The target is an antibiotic biosynthesis monooxygenase from the Acetobacteraceae, possibly just one domain of the full protein. Its site combines helices with neighbouring strands, and the binder is a nanobody that reaches it with three loops, CDR1, CDR2 and CDR3.

Target sequence: MAGELTVIAELSIPPENREKFLEMCAYDSKHSNADEPDCHSFDVMTSNEDPNLIVLVEIYRDQAAFDVHLKTPHFQKFAEAVKTLGAKENNVRFFTRTAP

Starting nanobody: QVQLVESGGGLVQAGGSLRLSCAASGFTSSIKIMGWYRQAPGKEREFVAAILVISGGTYYADSVKGRFTISRDNAKNTVYLQMNSLKPEDTAVYYCAVLNLFSRIYSGDASYWGQGTQVTVSS

Residues are numbered sequentially along each chain, with no antibody numbering scheme. Every structure and change in binding here comes from a prediction of each variant's interface, and none is measured. Substitutions are always in the nanobody, and each mutant is built on and compared with the working design, the best one so far.

The first mutant is L52Y, in CDR2, where the leucine rests against the target's L70. It comes out far behind in the prediction. No reliable bound arrangement emerges, so the reason is a guess: a snug leucine-to-leucine contact may have no room for an aromatic ring.

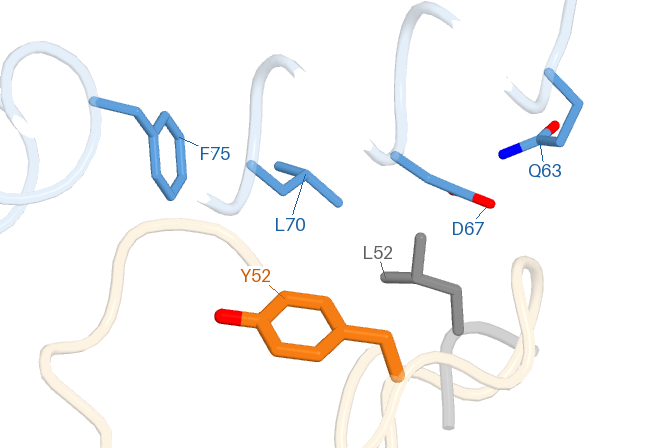
L52Y near the target's Q63, D67, L70 and F75, with the old side chain in gray, the new one in orange and target residues in blue. These views use one predicted model apiece and draw its polar contacts as dashes; the text follows the consensus of the predictions, so the two can differ.

S55T adds a methyl group to a CDR2 serine that lies against the target's Q63 and hydrogen bonds to it. The modelled interaction gets stronger, and this becomes the working design. Threonine still touches Q63 but now bonds to the target's D67. Its branched shape may hold the hydroxyl in a better position for that carboxylate.

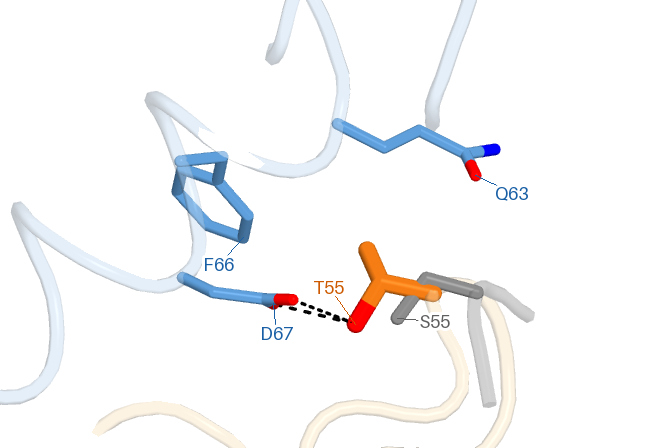
S55T beside the target's Q63, F66 and D67.

In CDR3, F102R replaces a ring nestled among the target's A9, L11, F75, F78 and V82, with a backbone hydrogen bond to E89. The prediction puts it far behind and cannot settle on a complex. Burying a charge in such a greasy pocket is probably too costly.

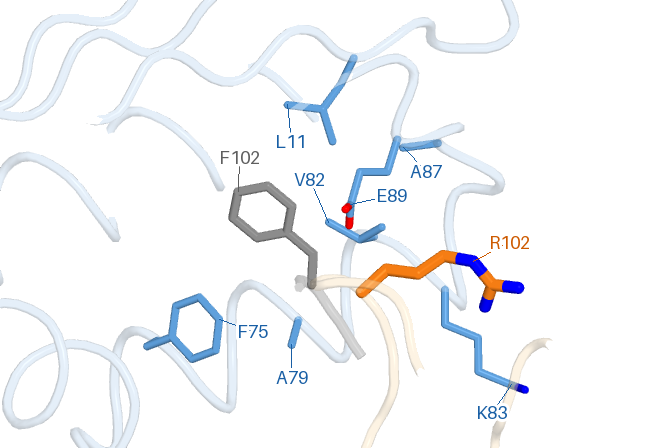
F102R laid onto the earlier design's pose, with the target's L11, F75, V82 and E89.

T55S+G57A reverts the threonine bonded to the target's D67 and enlarges a CDR2 glycine that only grazes the same aspartate. The prediction comes out about level, and the working design stays. Serine bonds to the target's Q63 again, while alanine makes little more contact than glycine did.

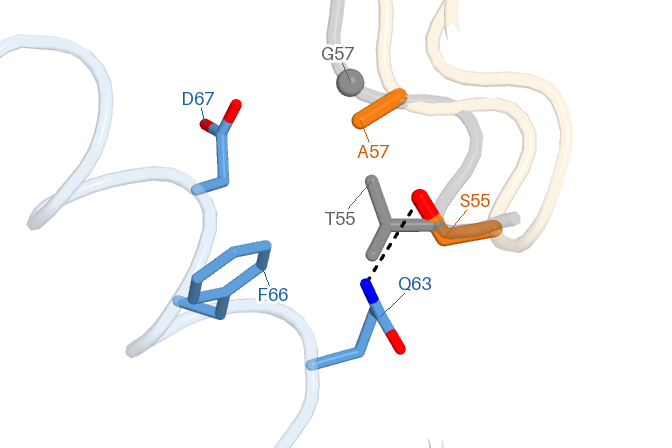
T55S+G57A with the target's Q63, F66 and D67.

T55S+N100L+L101R+S107G pairs that reversion with changes in CDR3. The nanobody's N100 touches the target's E89, its L101 sits against the target's F66, L70 and V92, and its S107 has no lasting partner. The modelled interaction becomes much weaker, with no dependable placement of the nanobody. Arginine on that hydrophobic patch is a plausible culprit, though the other substitutions could contribute.

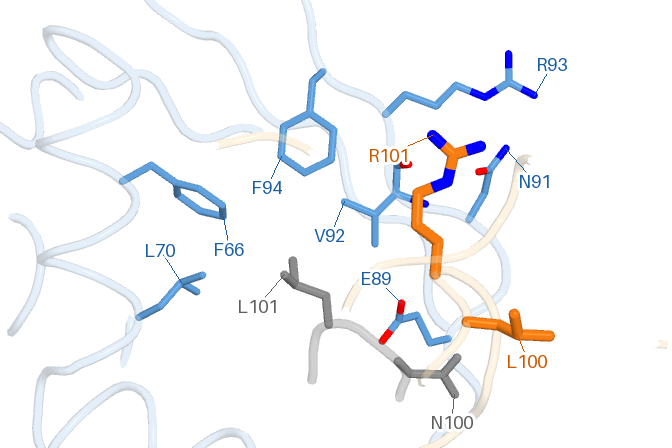
L101R and N100L laid onto the earlier design's pose, near the target's F66, L70, E89 and V92.

S30R+F102Y changes a CDR1 serine with no regular contact and adds a hydroxyl to the ring in the target's pocket. This mutant comes out ahead in the prediction, and both substitutions are carried forward. R30 hydrogen bonds to the backbone of the target's N90. Y102 stays against the target's F75 and F78, picks up L56 and V92, and hydrogen bonds to E58. Tyrosine seems to suit a greasy pocket with a polar partner within reach, but the gain cannot be divided between the two changes.

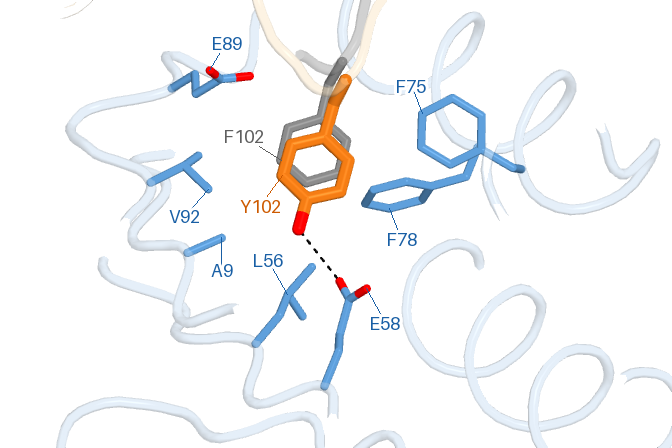
F102Y among the target's A9, L56, E58, F75, F78 and V92.

Next is V53R+N100G, at a CDR2 valine with no stable contact and the asparagine lying against the target's E89. The modelled interaction strengthens, so both join the working design. R53 finds no partner, and G100 only brushes E89. Nearby, the nanobody's I54 gains a backbone hydrogen bond to the target's Q63, and T55, whose bond had moved to Q63, returns it to D67. The benefit may lie in how the loops settle.

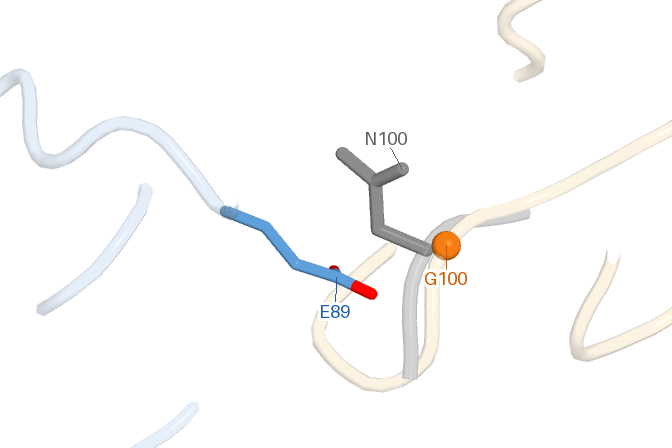
N100G next to the target's E89.

I54R+G57S alters a CDR2 isoleucine that touches the target's F94 and bonds through its backbone to Q63, plus the glycine at the edge of D67. It falls far behind in the prediction. R54 still reaches F94 and bonds to Q63, while S57 skims D67 and K71. However, the nanobody's K32 loses a hydrogen bond to the target's N91, and its L52 leaves the target's F66, hinting at a small shift in fit.

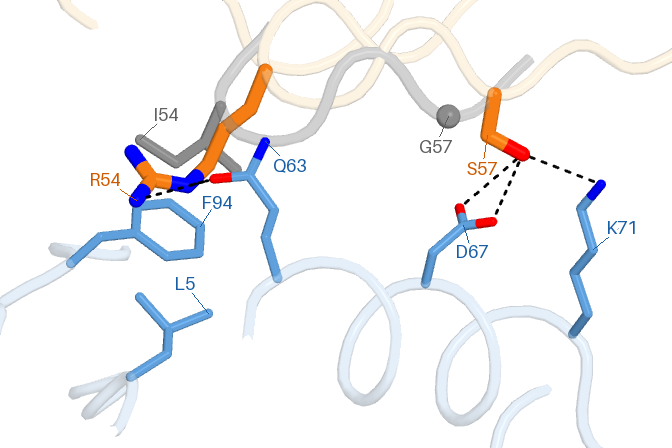
I54R+G57S with the target's Q63, D67, K71 and F94.

I54R+T55S changes the same isoleucine along with the threonine that contacts the target's Q63 and D67. The modelled interaction gets weaker. R54 bonds to Q63 and lies along it and F94, and S55 keeps the hydrogen bond to D67. Again the nanobody's K32 lets go of N91 and its L52 lets go of F66, which may outweigh what the arginine adds.

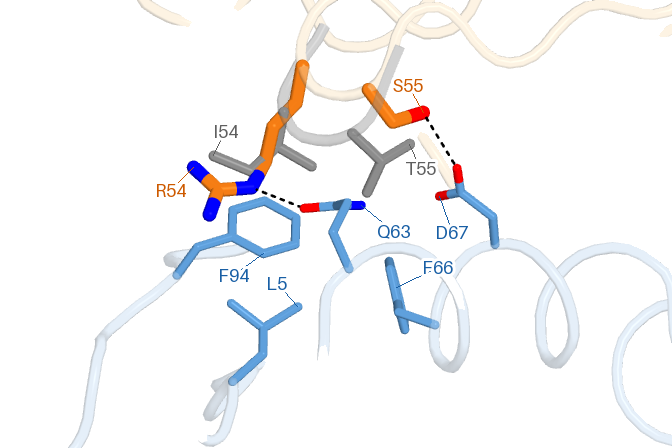
I54R+T55S beside the target's Q63, F66, D67 and F94.

T55S alone removes just the methyl group from that threonine. The prediction places it far behind. Serine still bonds to the target's D67 but fits less closely against it, and the backbone bonds from the nanobody's I54 and T58 to the target's Q63 and K71 disappear. The methyl may help seat CDR2 in this version of the loop, although a similar reversion made little difference earlier.

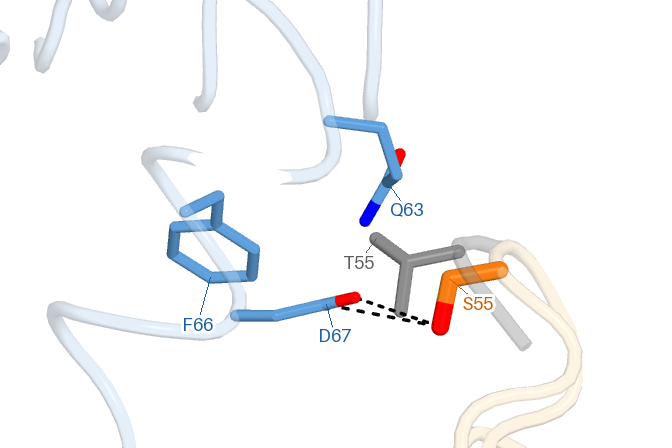
T55S with the target's Q63, F66 and D67.

R30Y+T55H+Y59I+R104Y spans all three loops. R30 bonds to the backbone of the target's N90, T55 bonds to D67, Y59 leans on K71, and R104 forms a salt bridge with E80. The modelled interaction weakens sharply. Y30 and I59 hold no contact, H55 touches D67 without bonding, and Y104 touches the target's K83 with no salt bridge to E80. So many polar links vanish that no single substitution can be blamed.

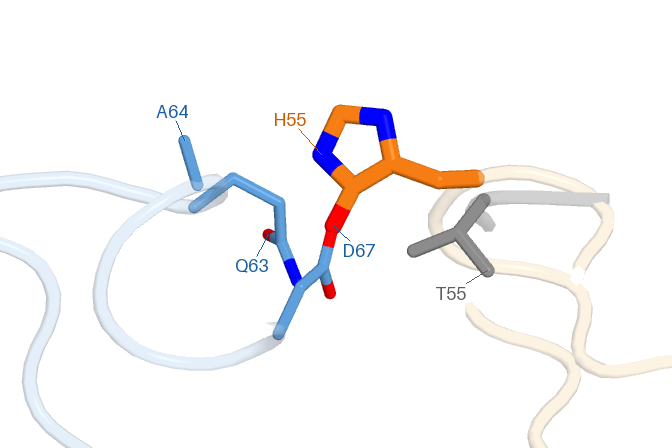
T55H near the target's Q63, A64 and D67, with the old binder laid onto the new pose.

L101R+D109F swaps the CDR3 leucine on the target's F66, L70 and V92 and an aspartate that forms a salt bridge with the target's K83. It ends up far behind in the prediction, which yields no trustworthy complex. Both mutants containing L101R behave this way, suggesting that the patch disfavors a charge, though the loss of the aspartate could matter here too.

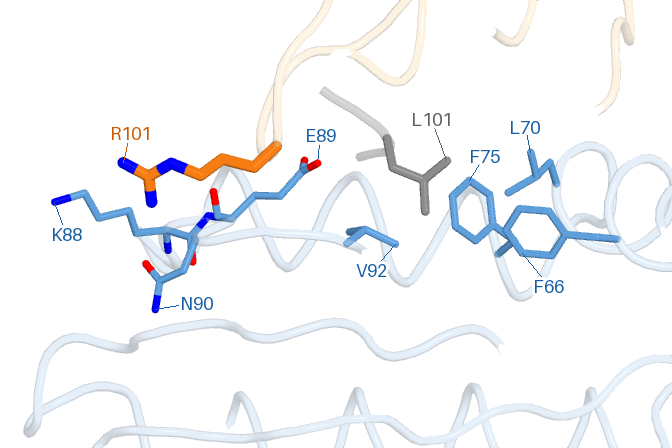
L101R laid onto the earlier design's pose, with the target's F66, L70, E89 and V92.

I54R is then tried by itself, replacing the isoleucine that contacts the target's F94 and Q63. The modelled interaction is much weaker. Arginine touches F94 but makes no bond to Q63, and the nanobody's K32 once more loses N91. A long, charged side chain with no polar partner is probably a poor trade for a compact hydrophobic one.

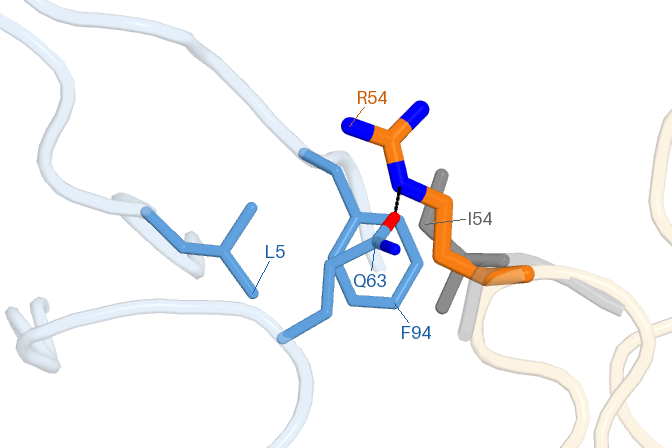
I54R with the target's L5, Q63 and F94.

K32H+I54R+T55S+G57S combines the CDR2 changes along the target's Q63, D67 and F94 with a change in CDR1, where the lysine bonds to the target's N91 and the backbone of V92. It comes out ahead in the prediction and becomes the working design. H32 keeps the hold on V92, R54 bonds to Q63 and lies against F94, S55 bonds to D67, and S57 now rests on D67. In CDR3, Y102 regains its bond to the target's E58.

That reverses the earlier pattern for I54R. Perhaps histidine, shorter and mostly uncharged, accommodates the arginine better than lysine does. But K32H is never tried alone, nor are the three CDR2 changes tried together without it, so the credit belongs to the combination.

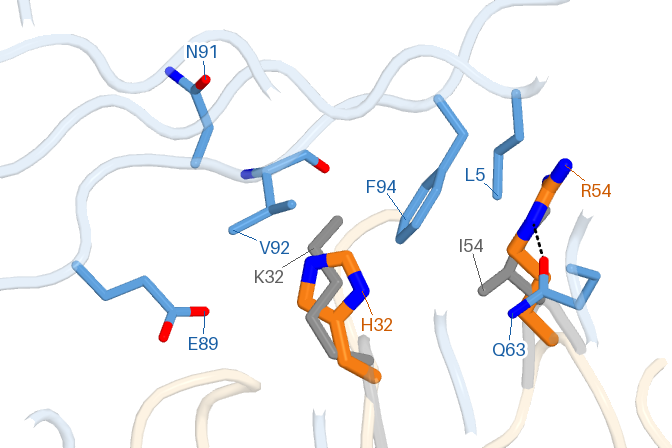
K32H and I54R with the target's Q63, N91, V92 and F94.

S103A+S111D changes two CDR3 serines, the first just grazing the target's A79 and the second without a regular partner. The modelled interaction gets far weaker. Neither new residue holds a contact, while the nanobody's S57 comes off the target's D67 and its T58 loses the bond to K71. The local contacts do not explain so large a drop.

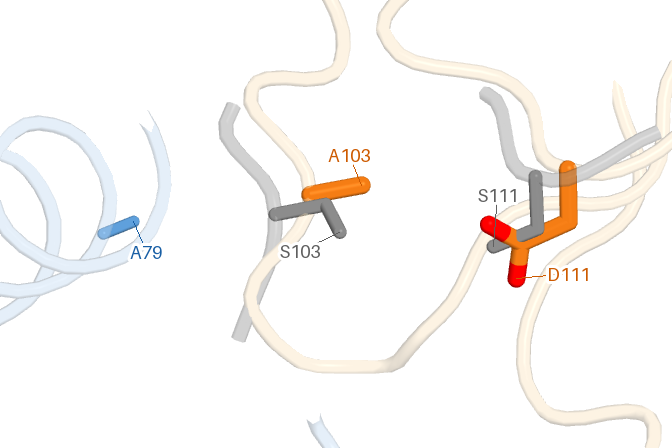
S103A+S111D, with the target's A79.

With S55G+Y59L, the CDR2 residues changed are the serine bonded to the target's D67 and the tyrosine against K71. This one lands far behind in the prediction. Glycine has no hydroxyl to offer D67, leucine makes no lasting contact, and the backbone bond from the nanobody's T58 to K71 goes too. CDR2 appears to lose much of its grip on the helix.

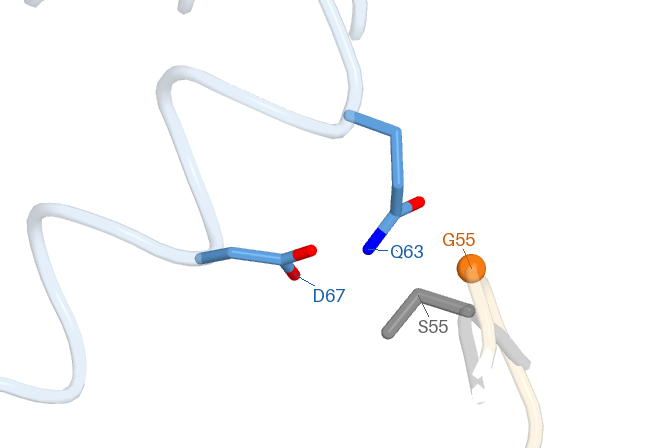
S55G beside the target's Q63 and D67.

R54A+Y59Q replaces the arginine spanning the target's Q63 and F94, and the same tyrosine on K71. A much weaker modelled interaction results. Alanine hardly reaches Q63 and misses F94, and glutamine finds no partner. Either loss could account for the drop.

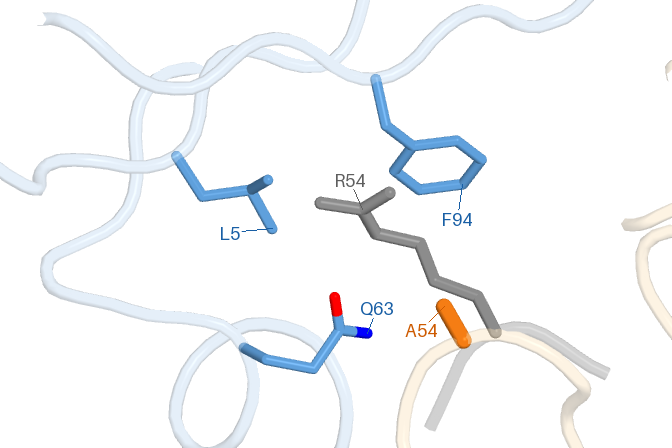
R54A with the target's L5, Q63 and F94.

R30K+Y102L+S103G+R104E changes the arginine now lying against the target's R93, the pocket tyrosine, the serine near A79, and the arginine along the target's A79, E80 and K83. It comes out behind in the prediction. K30 and E104 lose contact, and G103 makes only glancing ones. L102 stays in the pocket but misses the target's F75, F78 and E58. The nanobody's Y106 picks up contacts with the target's L70, F75 and Q76, which may soften the loss.

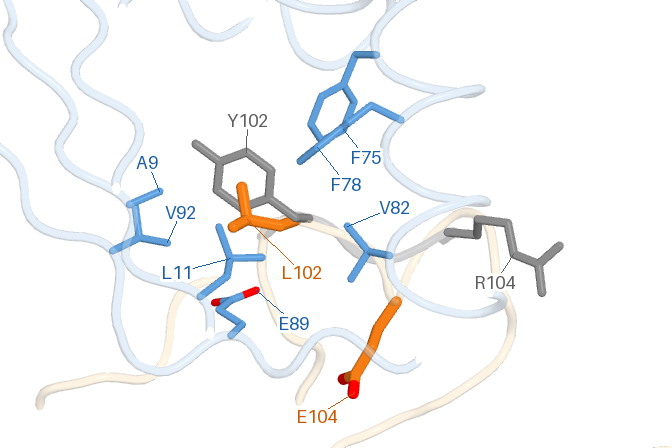
Y102L and R104E with the target's A9, L11, F75, F78 and E89.

Y59V changes only the tyrosine resting on the target's K71. The modelled interaction weakens greatly. Valine holds no contact, and the nanobody's L52 and S55 also lose their hold on the target's L70, Q63 and D67. Like isoleucine, leucine and glutamine before it, valine lacks a broad ring to lay against the lysine, a contact that seems to steady the rest of CDR2.

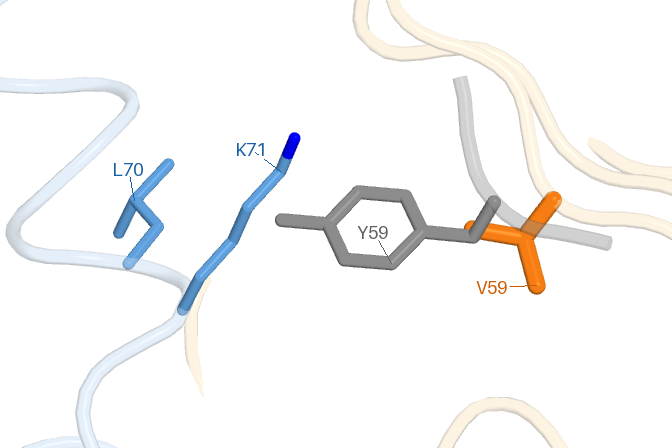
Y59V near the target's L70 and K71.

The best design overall is therefore the one reached with K32H+I54R+T55S+G57S. Relative to the start it carries S30R+K32H+V53R+I54R+G57S+N100G+F102Y, with position 55 back at serine. It comes out far ahead of the starting nanobody in the prediction, and its interface is modelled with confidence.

Final nanobody: QVQLVESGGGLVQAGGSLRLSCAASGFTSRIHIMGWYRQAPGKEREFVAAILRRSGSTYYADSVKGRFTISRDNAKNTVYLQMNSLKPEDTAVYYCAVLGLYSRIYSGDASYWGQGTQVTVSS

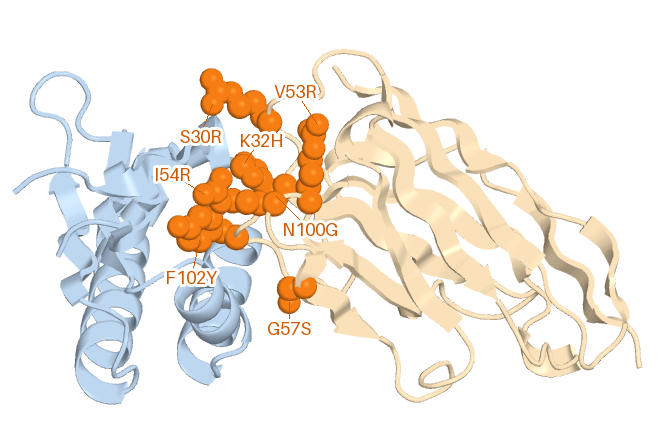
The whole final complex, with the target in pale blue, the nanobody in pale orange and side chains that differ from the start as orange spheres.

For this target, the predictions favor a hydrophobic anchor in CDR3. Nanobody position 102 does best with an aromatic ring, and tyrosine can both fill the pocket by the target's F75 and F78 and bond to E58. Leucine at 101 covers the target's F66 and V92, and the backbones of both anchor residues bond to E89. At the rim, the nanobody's R104 and D109 complement the target's E80 and K83, though neither is tested alone.

In CDR2, the predictions favor leucine at 52 against the target's L70, a small hydroxyl side chain at 55 for D67, and tyrosine at 59 against K71. Arginine at 54 links the target's Q63 and F94, but is favored only alongside histidine at 32, which holds the backbone of the target's V92, and serines at 55 and 57. The changes to avoid, by these predictions, are arginine at 101 or 102, a bulky ring at 52, a smaller non-aromatic residue at 59, and carrying a substitution into a new background without the neighbours it was modelled with.